# Mutating a minibinder against aspartate 1-decarboxylase

The target is bacterial aspartate 1-decarboxylase.

Target sequence: MRLKNYLSAKIHNATVTRSDLHYVGSITIDKALLELTGMEKNERVLVVNNTSGSRLETYIIEGEANSGAIEMNGAAAHLIHPGDEVIIMAFTLAEKAFEPTTILVDEENKFIRYLNERASSPVDDC

Starting binder sequence: GRLRELARKARQLLENYTGLARNILRIMRRIIKAKAKAAAGDEEGAEEVKYLQRKLRRNRKLKRETRRELIKVIQKIIKALQ

In silico complex, binder last:
Amino acid sequence: MRLKNYLSAKIHNATVTRSDLHYVGSITIDKALLELTGMEKNERVLVVNNTSGSRLETYIIEGEANSGAIEMNGAAAHLIHPGDEVIIMAFTLAEKAFEPTTILVDEENKFIRYLNERASSPVDDC
Amino acid sequence: GRLRELARKARQLLENYTGLARNILRIMRRIIKAKAKAAAGDEEGAEEVKYLQRKLRRNRKLKRETRRELIKVIQKIIKALQ
């Protein structure tokens, strides 16, 4: 049995809304976005700052649904600041590859659409 | 203590403020490029201008909120020193 770590979900273009060193290291994510992607509280995620190229791993705390919250807590607040554009990626151990759930969000972190990352595949039909 | 905690919070808010200022400049440069595309008739350029203008307003709002919070923390520091 071989397990590989596959991308399972991704949030593109999220805008960080708050950064606060006072808390334990984590990322707070609007519950509506968690539901759209299948990400869950306490799940490990990779966060990449599109602006600076910085990246870190942390875990999810659930934010209020439809709040637009994307908050960097604890030591993560040194690397990623409010207004920064980030990509949030979740990974899953599996024996077989599967298609990840990827979403694009607007400047208020509201859902725009699902993304298809295969170049030869049709863009979503809505 | 309390003063040390306030100083730490002020430093973090200043970091956040300067990050927002940098982002605003980056967004403004992106708007210039997108406006050039729109002037050449590129509909994607025109839609990008609209998106970037909303993103700019969002970053400016966050910057104002950060500044307001920083001022409150500075006022608490000044009071604690009296």

All structures here are computed models, and every effect on binding is a prediction rather than a measurement.

## R8→Q

Binder R8, on helix 1, only grazes target H22. What happens when glutamine replaces it?

Predicted binding is essentially unchanged, so the starting design remains the baseline. Glutamine also brushes H22, suggesting that this contact needs no charge.

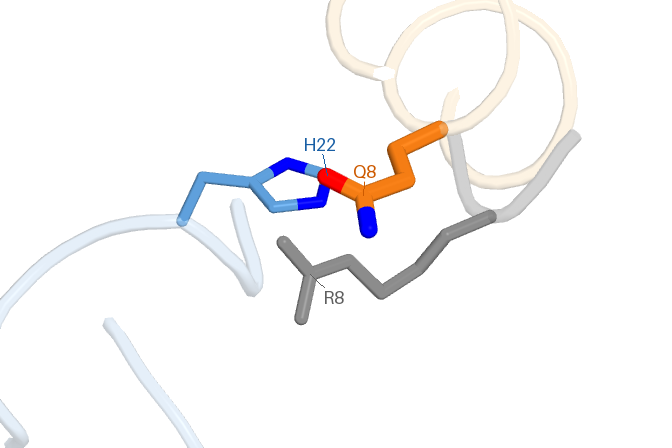
R8→Q beside target H22, with the old side chain gray, the new one orange and target residues blue. Each close-up shows one of several predicted models, with close polar atoms joined by dashes; some don't hold up in repeat predictions, and the text doesn't count them.

## E15→Y and K55→M

Binder E15 lightly touches target H78 and H81, while K55, on helix 2, forms a salt bridge with target E85. How do tyrosine and methionine fare?

The pair is predicted to destabilize the complex and is dropped. The model cannot place the binder confidently. Methionine cannot form a salt bridge, a plausible cost, but either mutation could be responsible.

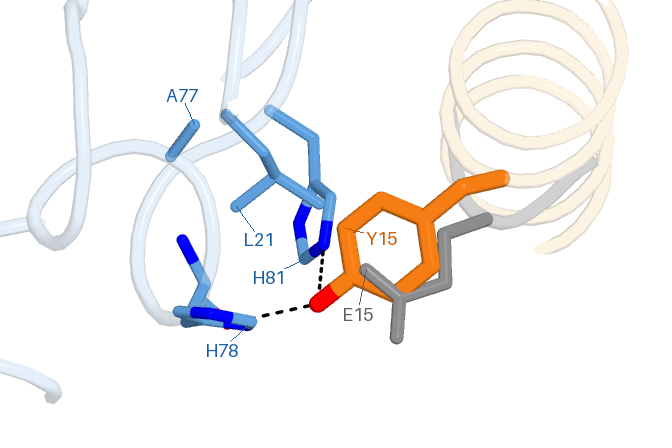
E15→Y with target L21, A77, H78 and H81.

## E15→R and G19→S

Binder E15 skims those same histidines, and G19 has no steady contact. What do arginine and serine do here?

Predicted binding is improved, and both join the baseline. R15 packs against target L21, S19 rests on target H81, and binder N23 gains a hydrogen bond to the backbone of target P82. Binder Q12 loses its packing on L21. The added contacts may explain the gain, though neither mutation can be credited alone.

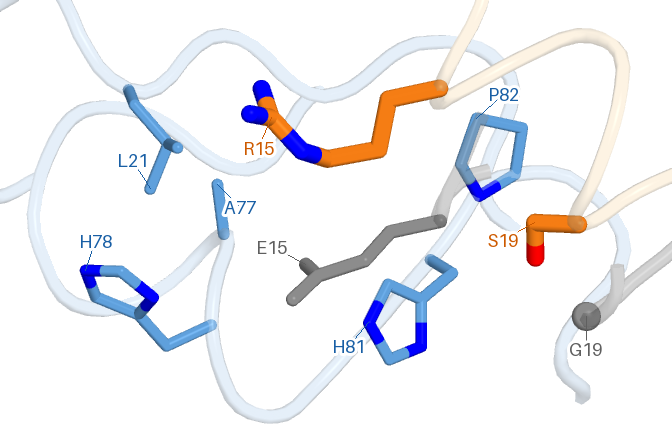
E15→R and G19→S with target L21, H81 and P82.

## Q12→N

Binder Q12 hydrogen-bonds to the backbone of target S19 and L21 and packs against target S19 and D20. Does a shorter amide matter?

Predicted binding stays about level, and Q12 remains. Asparagine keeps both backbone bonds but loses the packing, perhaps offset by a new hydrogen bond from binder R15 to the backbone of target A77.

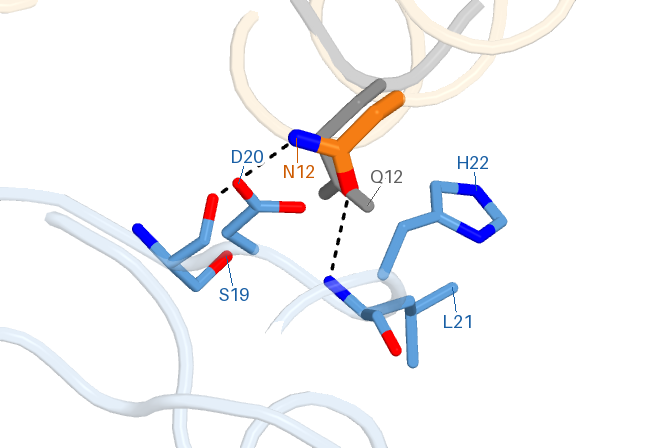
Q12→N with target S19, D20, L21 and H22.

## L20→F

Binder L20 lies against target P82. What does an aromatic ring change?

The mutation is predicted to stabilize the complex and is kept. F20 covers target T17, P82 and G83, and a flat ring probably suits the exposed surface around a proline and a glycine. Nearby, binder S19 shifts from target H81 to P82, and binder N23 settles against G83. Binder K55 gains a hydrogen bond to the backbone of target N13.

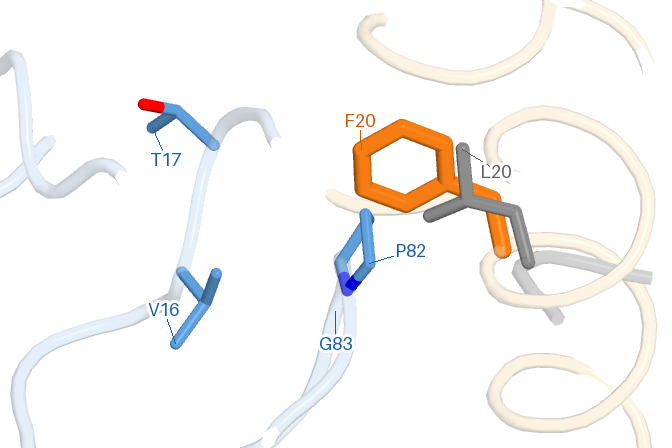
L20→F with target V16, T17, P82 and G83.

## R8→M

Binder R8 now packs against target H22. How does methionine compare?

Predicted binding hardly moves, so R8 stays. Methionine makes the same contact, again suggesting that charge matters little here.

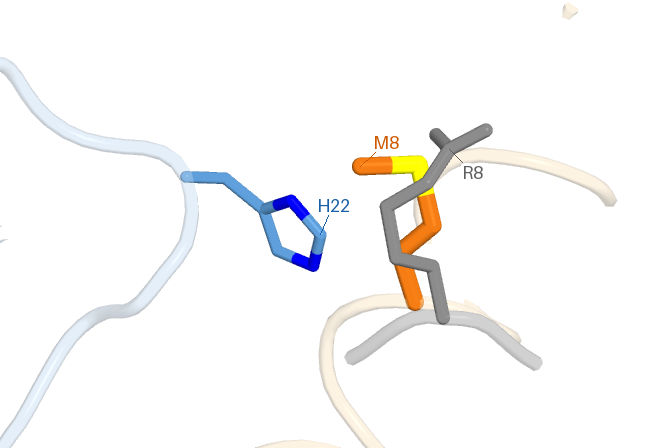
R8→M beside target H22.

## Y51→F and K55→Q

Binder Y51 hydrogen-bonds to target E85, and K55 to target T15 and the backbone of N13. What follows from removing the hydroxyl of one and the charge of the other?

Predicted binding is sharply reduced, and the pair is discarded. No reliable bound arrangement emerges. These polar groups may anchor helix 2 to the target's strands, but their separate roles are unresolved.

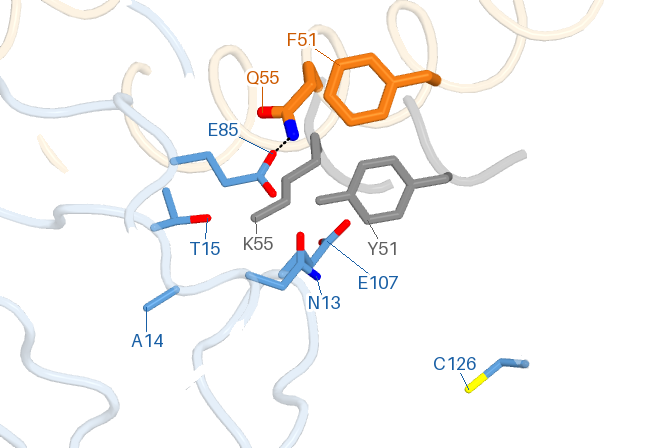
Y51→F and K55→Q with target N13, T15, E85 and E107.

## N59→L

Binder N59, on helix 2, makes only a glancing contact with target G83. What is the effect of leucine?

It is predicted to improve binding and enters the baseline. L59 just reaches target T15 and G83. Elsewhere, binder R30 gains a salt bridge with target E85, while K55 loses its bond to target N13. Leucine's faint contacts explain little, so the benefit may be indirect, perhaps through its preference for helices.

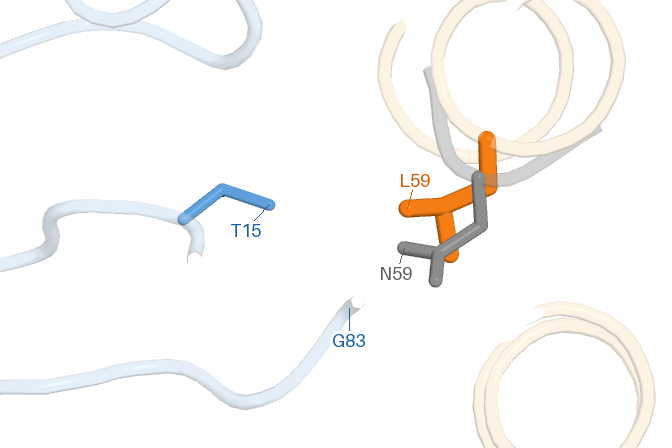
N59→L with target T15 and G83.

## R15→K and E44→G

Binder R15 packs against target L21, while E44 has no lasting target contact. How do lysine and glycine perform?

Predicted binding is about the same, and neither is adopted. K15 only grazes L21, and G44 makes no steady contact either. Close packing from position 15 seems dispensable.

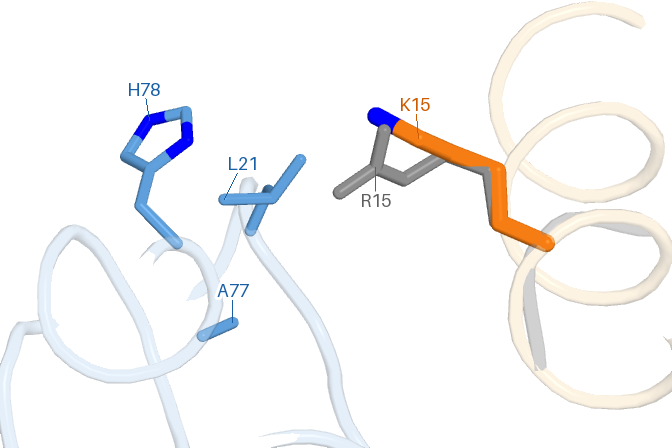
R15→K with target L21, A77 and H78.

## R15→E

Binder R15 still leans on target L21. What if the original glutamate returns?

Predicted binding is practically unchanged, and R15 stays. E15 has no steady contact, and binder Q12 and N16 each lose a hydrogen bond to target S19. This tolerance hints that G19→S supplied the earlier paired gain, although the baseline has since changed.

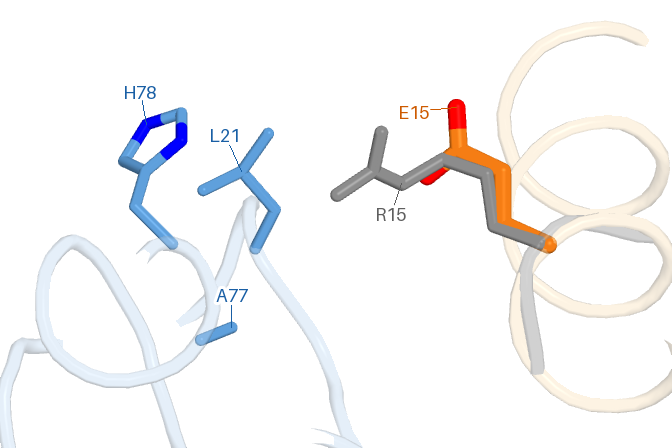
R15→E with target L21, A77 and H78.

## E44→D and L59→H

Binder E44 has no steady partner, and L59 brushes target T15 and G83. What do aspartate and histidine bring?

Together they are predicted to impair binding, so both are dropped. H59 packs on G83 and hydrogen-bonds to its backbone, while binder Q12 loses its packing on target S19. With D44 making no steady contact, histidine is the likelier cause. A new hydrogen bond need not repay the cost of taking a polar group out of water.

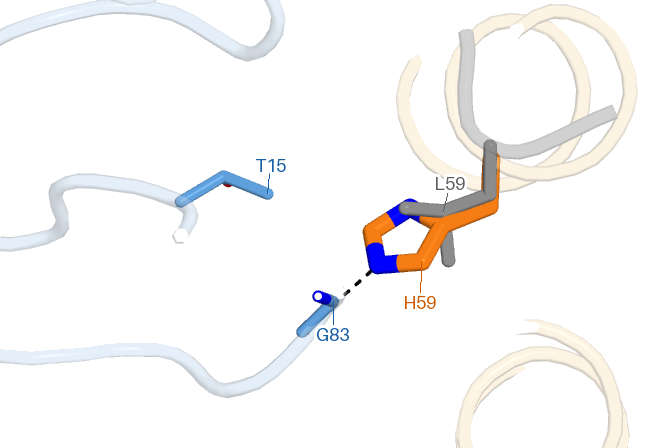
L59→H with target T15 and G83.

## R15→E and S19→V

Binder R15 packs on target L21, and binder S19 sits against target P82, hydrogen-bonding to its backbone. How does the complex respond to glutamate and valine?

The pair is predicted to destabilize it greatly, and the baseline stands. E15 has no steady contact, while V19 packs on target H81 and P82 without the hydrogen bond. Binder Q12 loses its bonds to target S19, and F20 loses target T17. Since R15→E alone made little difference, valine is the main suspect: its branched side chain may push helix 1 out of position.

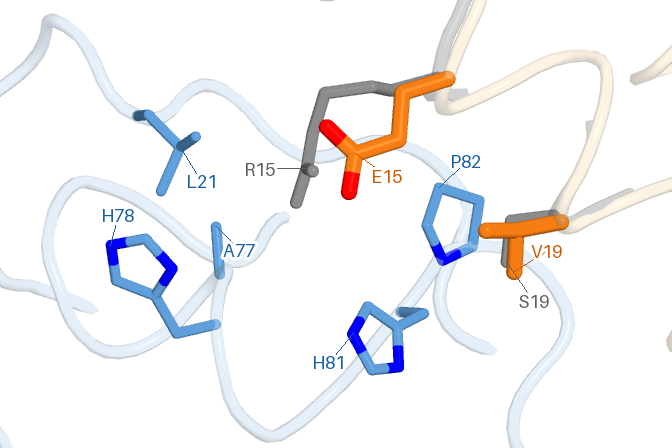
R15→E and S19→V with target L21, H81 and P82.

## R54→E

Binder R54 packs against target E107 and forms a salt bridge with it. What does reversing the charge do?

Predicted binding is reduced, so R54 stays. E54 still touches E107, but two negative charges now sit close together, probably turning attraction into repulsion.

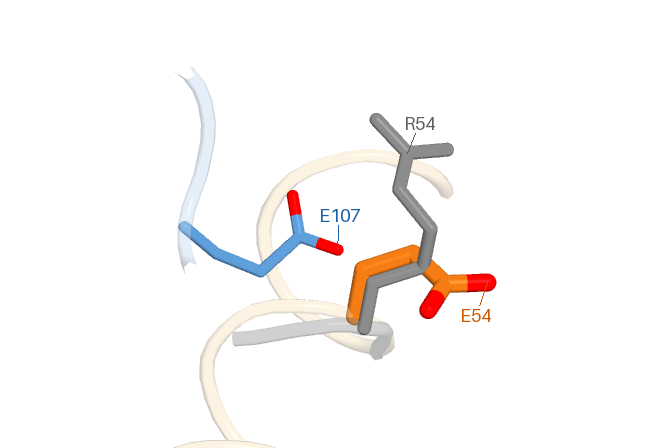
R54→E beside target E107.

## R26→N

Binder R26 packs on target T51 and forms a salt bridge with target D84. How does asparagine compare?

Predicted binding shows no real change, and R26 is retained. N26 loses both contacts, so this salt bridge apparently contributes little, perhaps because water competes for the charges.

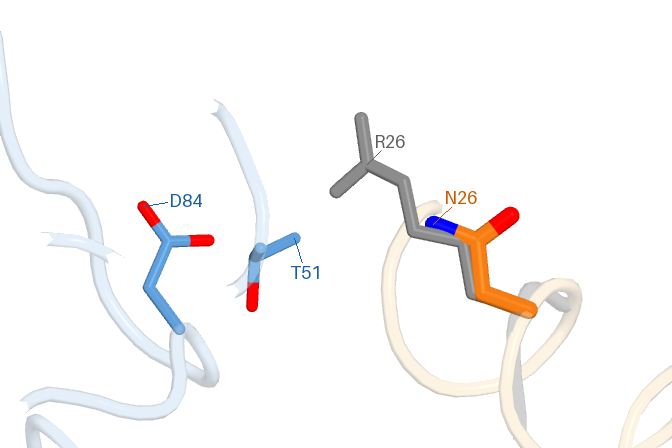
R26→N with target T51 and D84.

## Q12→N with F20 and L59 present

Binder Q12 hydrogen-bonds to target S19 and the backbone of S19 and L21, and packs on target S19 and D20. What does asparagine do in this baseline?

Predicted binding is improved, and N12 is carried forward. Only the two backbone bonds remain, so the contacts do not explain the gain. A shorter side chain may lose less freedom on binding, but the same mutation was neutral earlier, so context seems to matter.

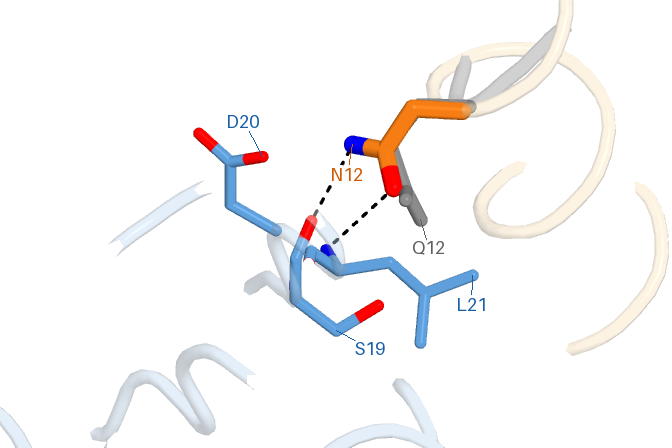
Q12→N with target S19, D20 and L21.

## F20→I and R54→I

Binder F20 covers target T17, P82 and G83, and R54 pairs with target E107. What happens with isoleucine at both?

The mutations are predicted to impair binding severely and are rejected. I20 reaches only P82, and I54 touches E107 without a salt bridge. Binder R30 loses its bridge to target E85, and K55 its packing on target T15 and E107. New contacts, including a bridge from binder K61 to target E108, evidently cannot compensate. Both mutations may contribute.

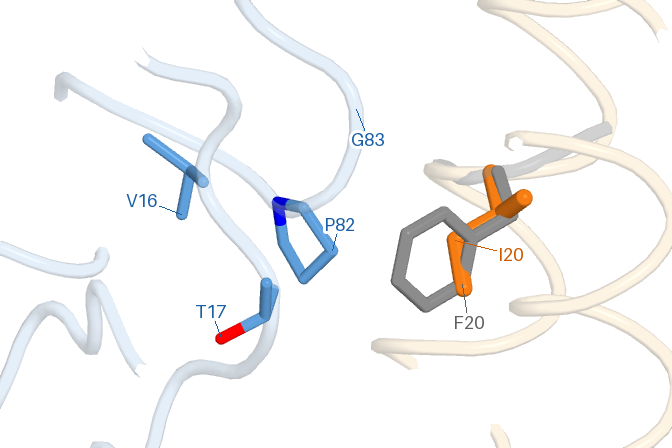
F20→I with target V16, T17, P82 and G83.

## N12→Q and F20→L

Binder N12 bonds to the backbone of target S19 and L21, and F20 spans target T17, P82 and G83. What if both revert to their starting residues?

Predicted binding is reduced, and the baseline holds. Q12 regains its extra contacts with target S19 and D20, but L20 reaches only P82. Binder S19 loses its packing on P82, and R26 its bridge to target D84. The result fits the earlier gains from N12 and F20 without apportioning the loss.

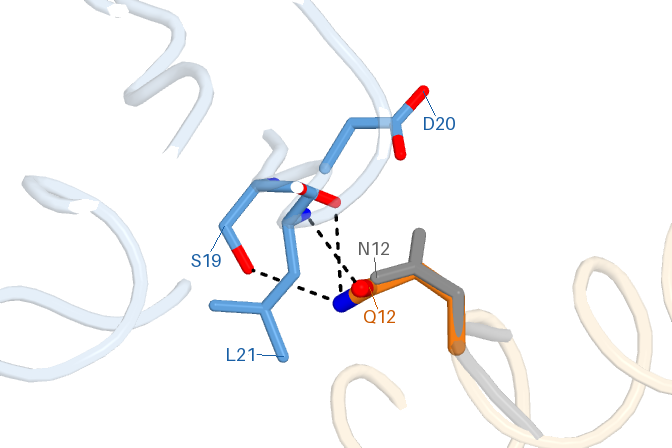
N12→Q with target S19, D20 and L21.

## S19→A

Binder S19 packs on target P82 and hydrogen-bonds to its backbone. What does removing the hydroxyl do?

Predicted binding is virtually unchanged, and serine stays. Alanine keeps the packing without the bond. Set beside the valine result, this suggests that small size matters more than the hydroxyl.

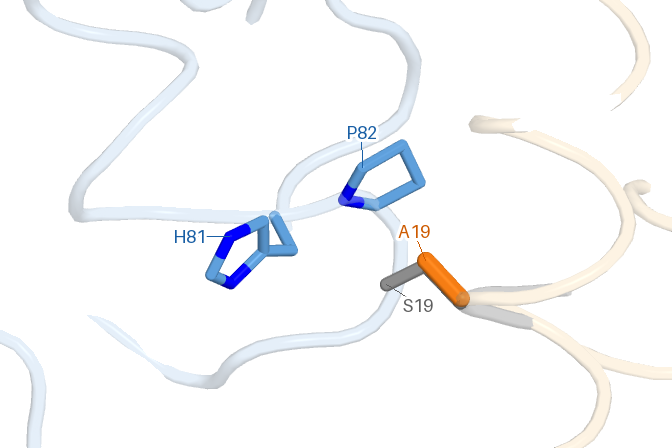
S19→A with target H81 and P82.

## F20→M

Binder F20 rests on target T17, P82 and G83. How does flexible methionine fare there?

It is predicted to destabilize the complex, so F20 remains. M20 touches the same residues, suggesting that reach alone is insufficient and that a rigid, flat ring fits better.

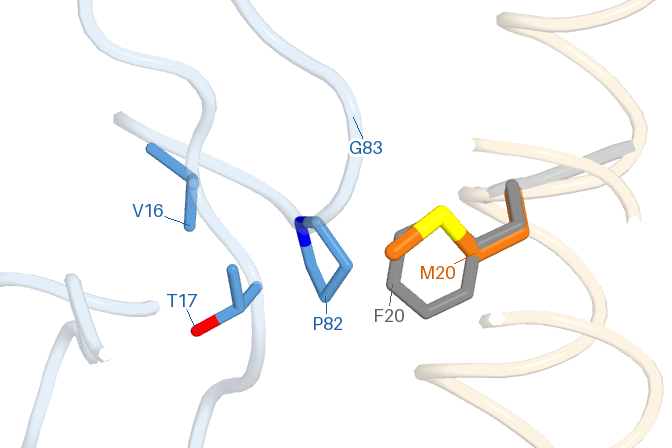
F20→M with target V16, T17, P82 and G83.

## The resulting design

The best design carries Q12→N, E15→R, G19→S, L20→F and N59→L. Its predicted binding is greatly improved over the start, and its interface is modelled with confidence.

Final binder sequence: GRLRELARKARNLLRNYTSFARNILRIMRRIIKAKAKAAAGDEEGAEEVKYLQRKLRRLRKLKRETRRELIKVIQKIIKALQ

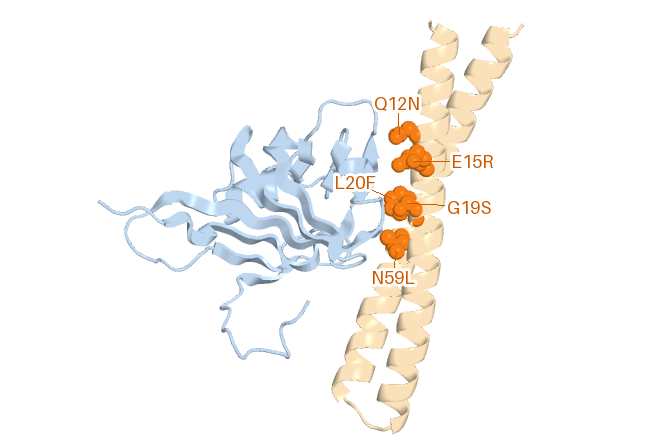
The final complex, with the target pale blue, the binder pale orange and side chains that differ from the start as orange spheres.

## What this target wants from a binder

On binder helix 1, the predictions favor phenylalanine at position 20, over target T17, P82 and G83, and a small serine or alanine at 19, against P82. Asparagine at 12 bonds to the backbone of target S19 and L21 and is preferred to glutamine in the later baseline. Binder N16 and N23 add hydrogen bonds to target S19, P82 and D84, though neither was mutated. Positions 8, 15 and 26 appear tolerant.

On helix 2, the predictions favor a positive charge at 54, facing target E107, and leucine at 59. They also support keeping Y51 and K55, polar partners for target N13, T15 and E85, although these were changed only in paired mutations.

The models argue against aliphatic replacements for F20, a negative charge at 54 and, less directly, valine at 19 or histidine at 59. Shape and charge matching appear to matter more than simply adding contacts.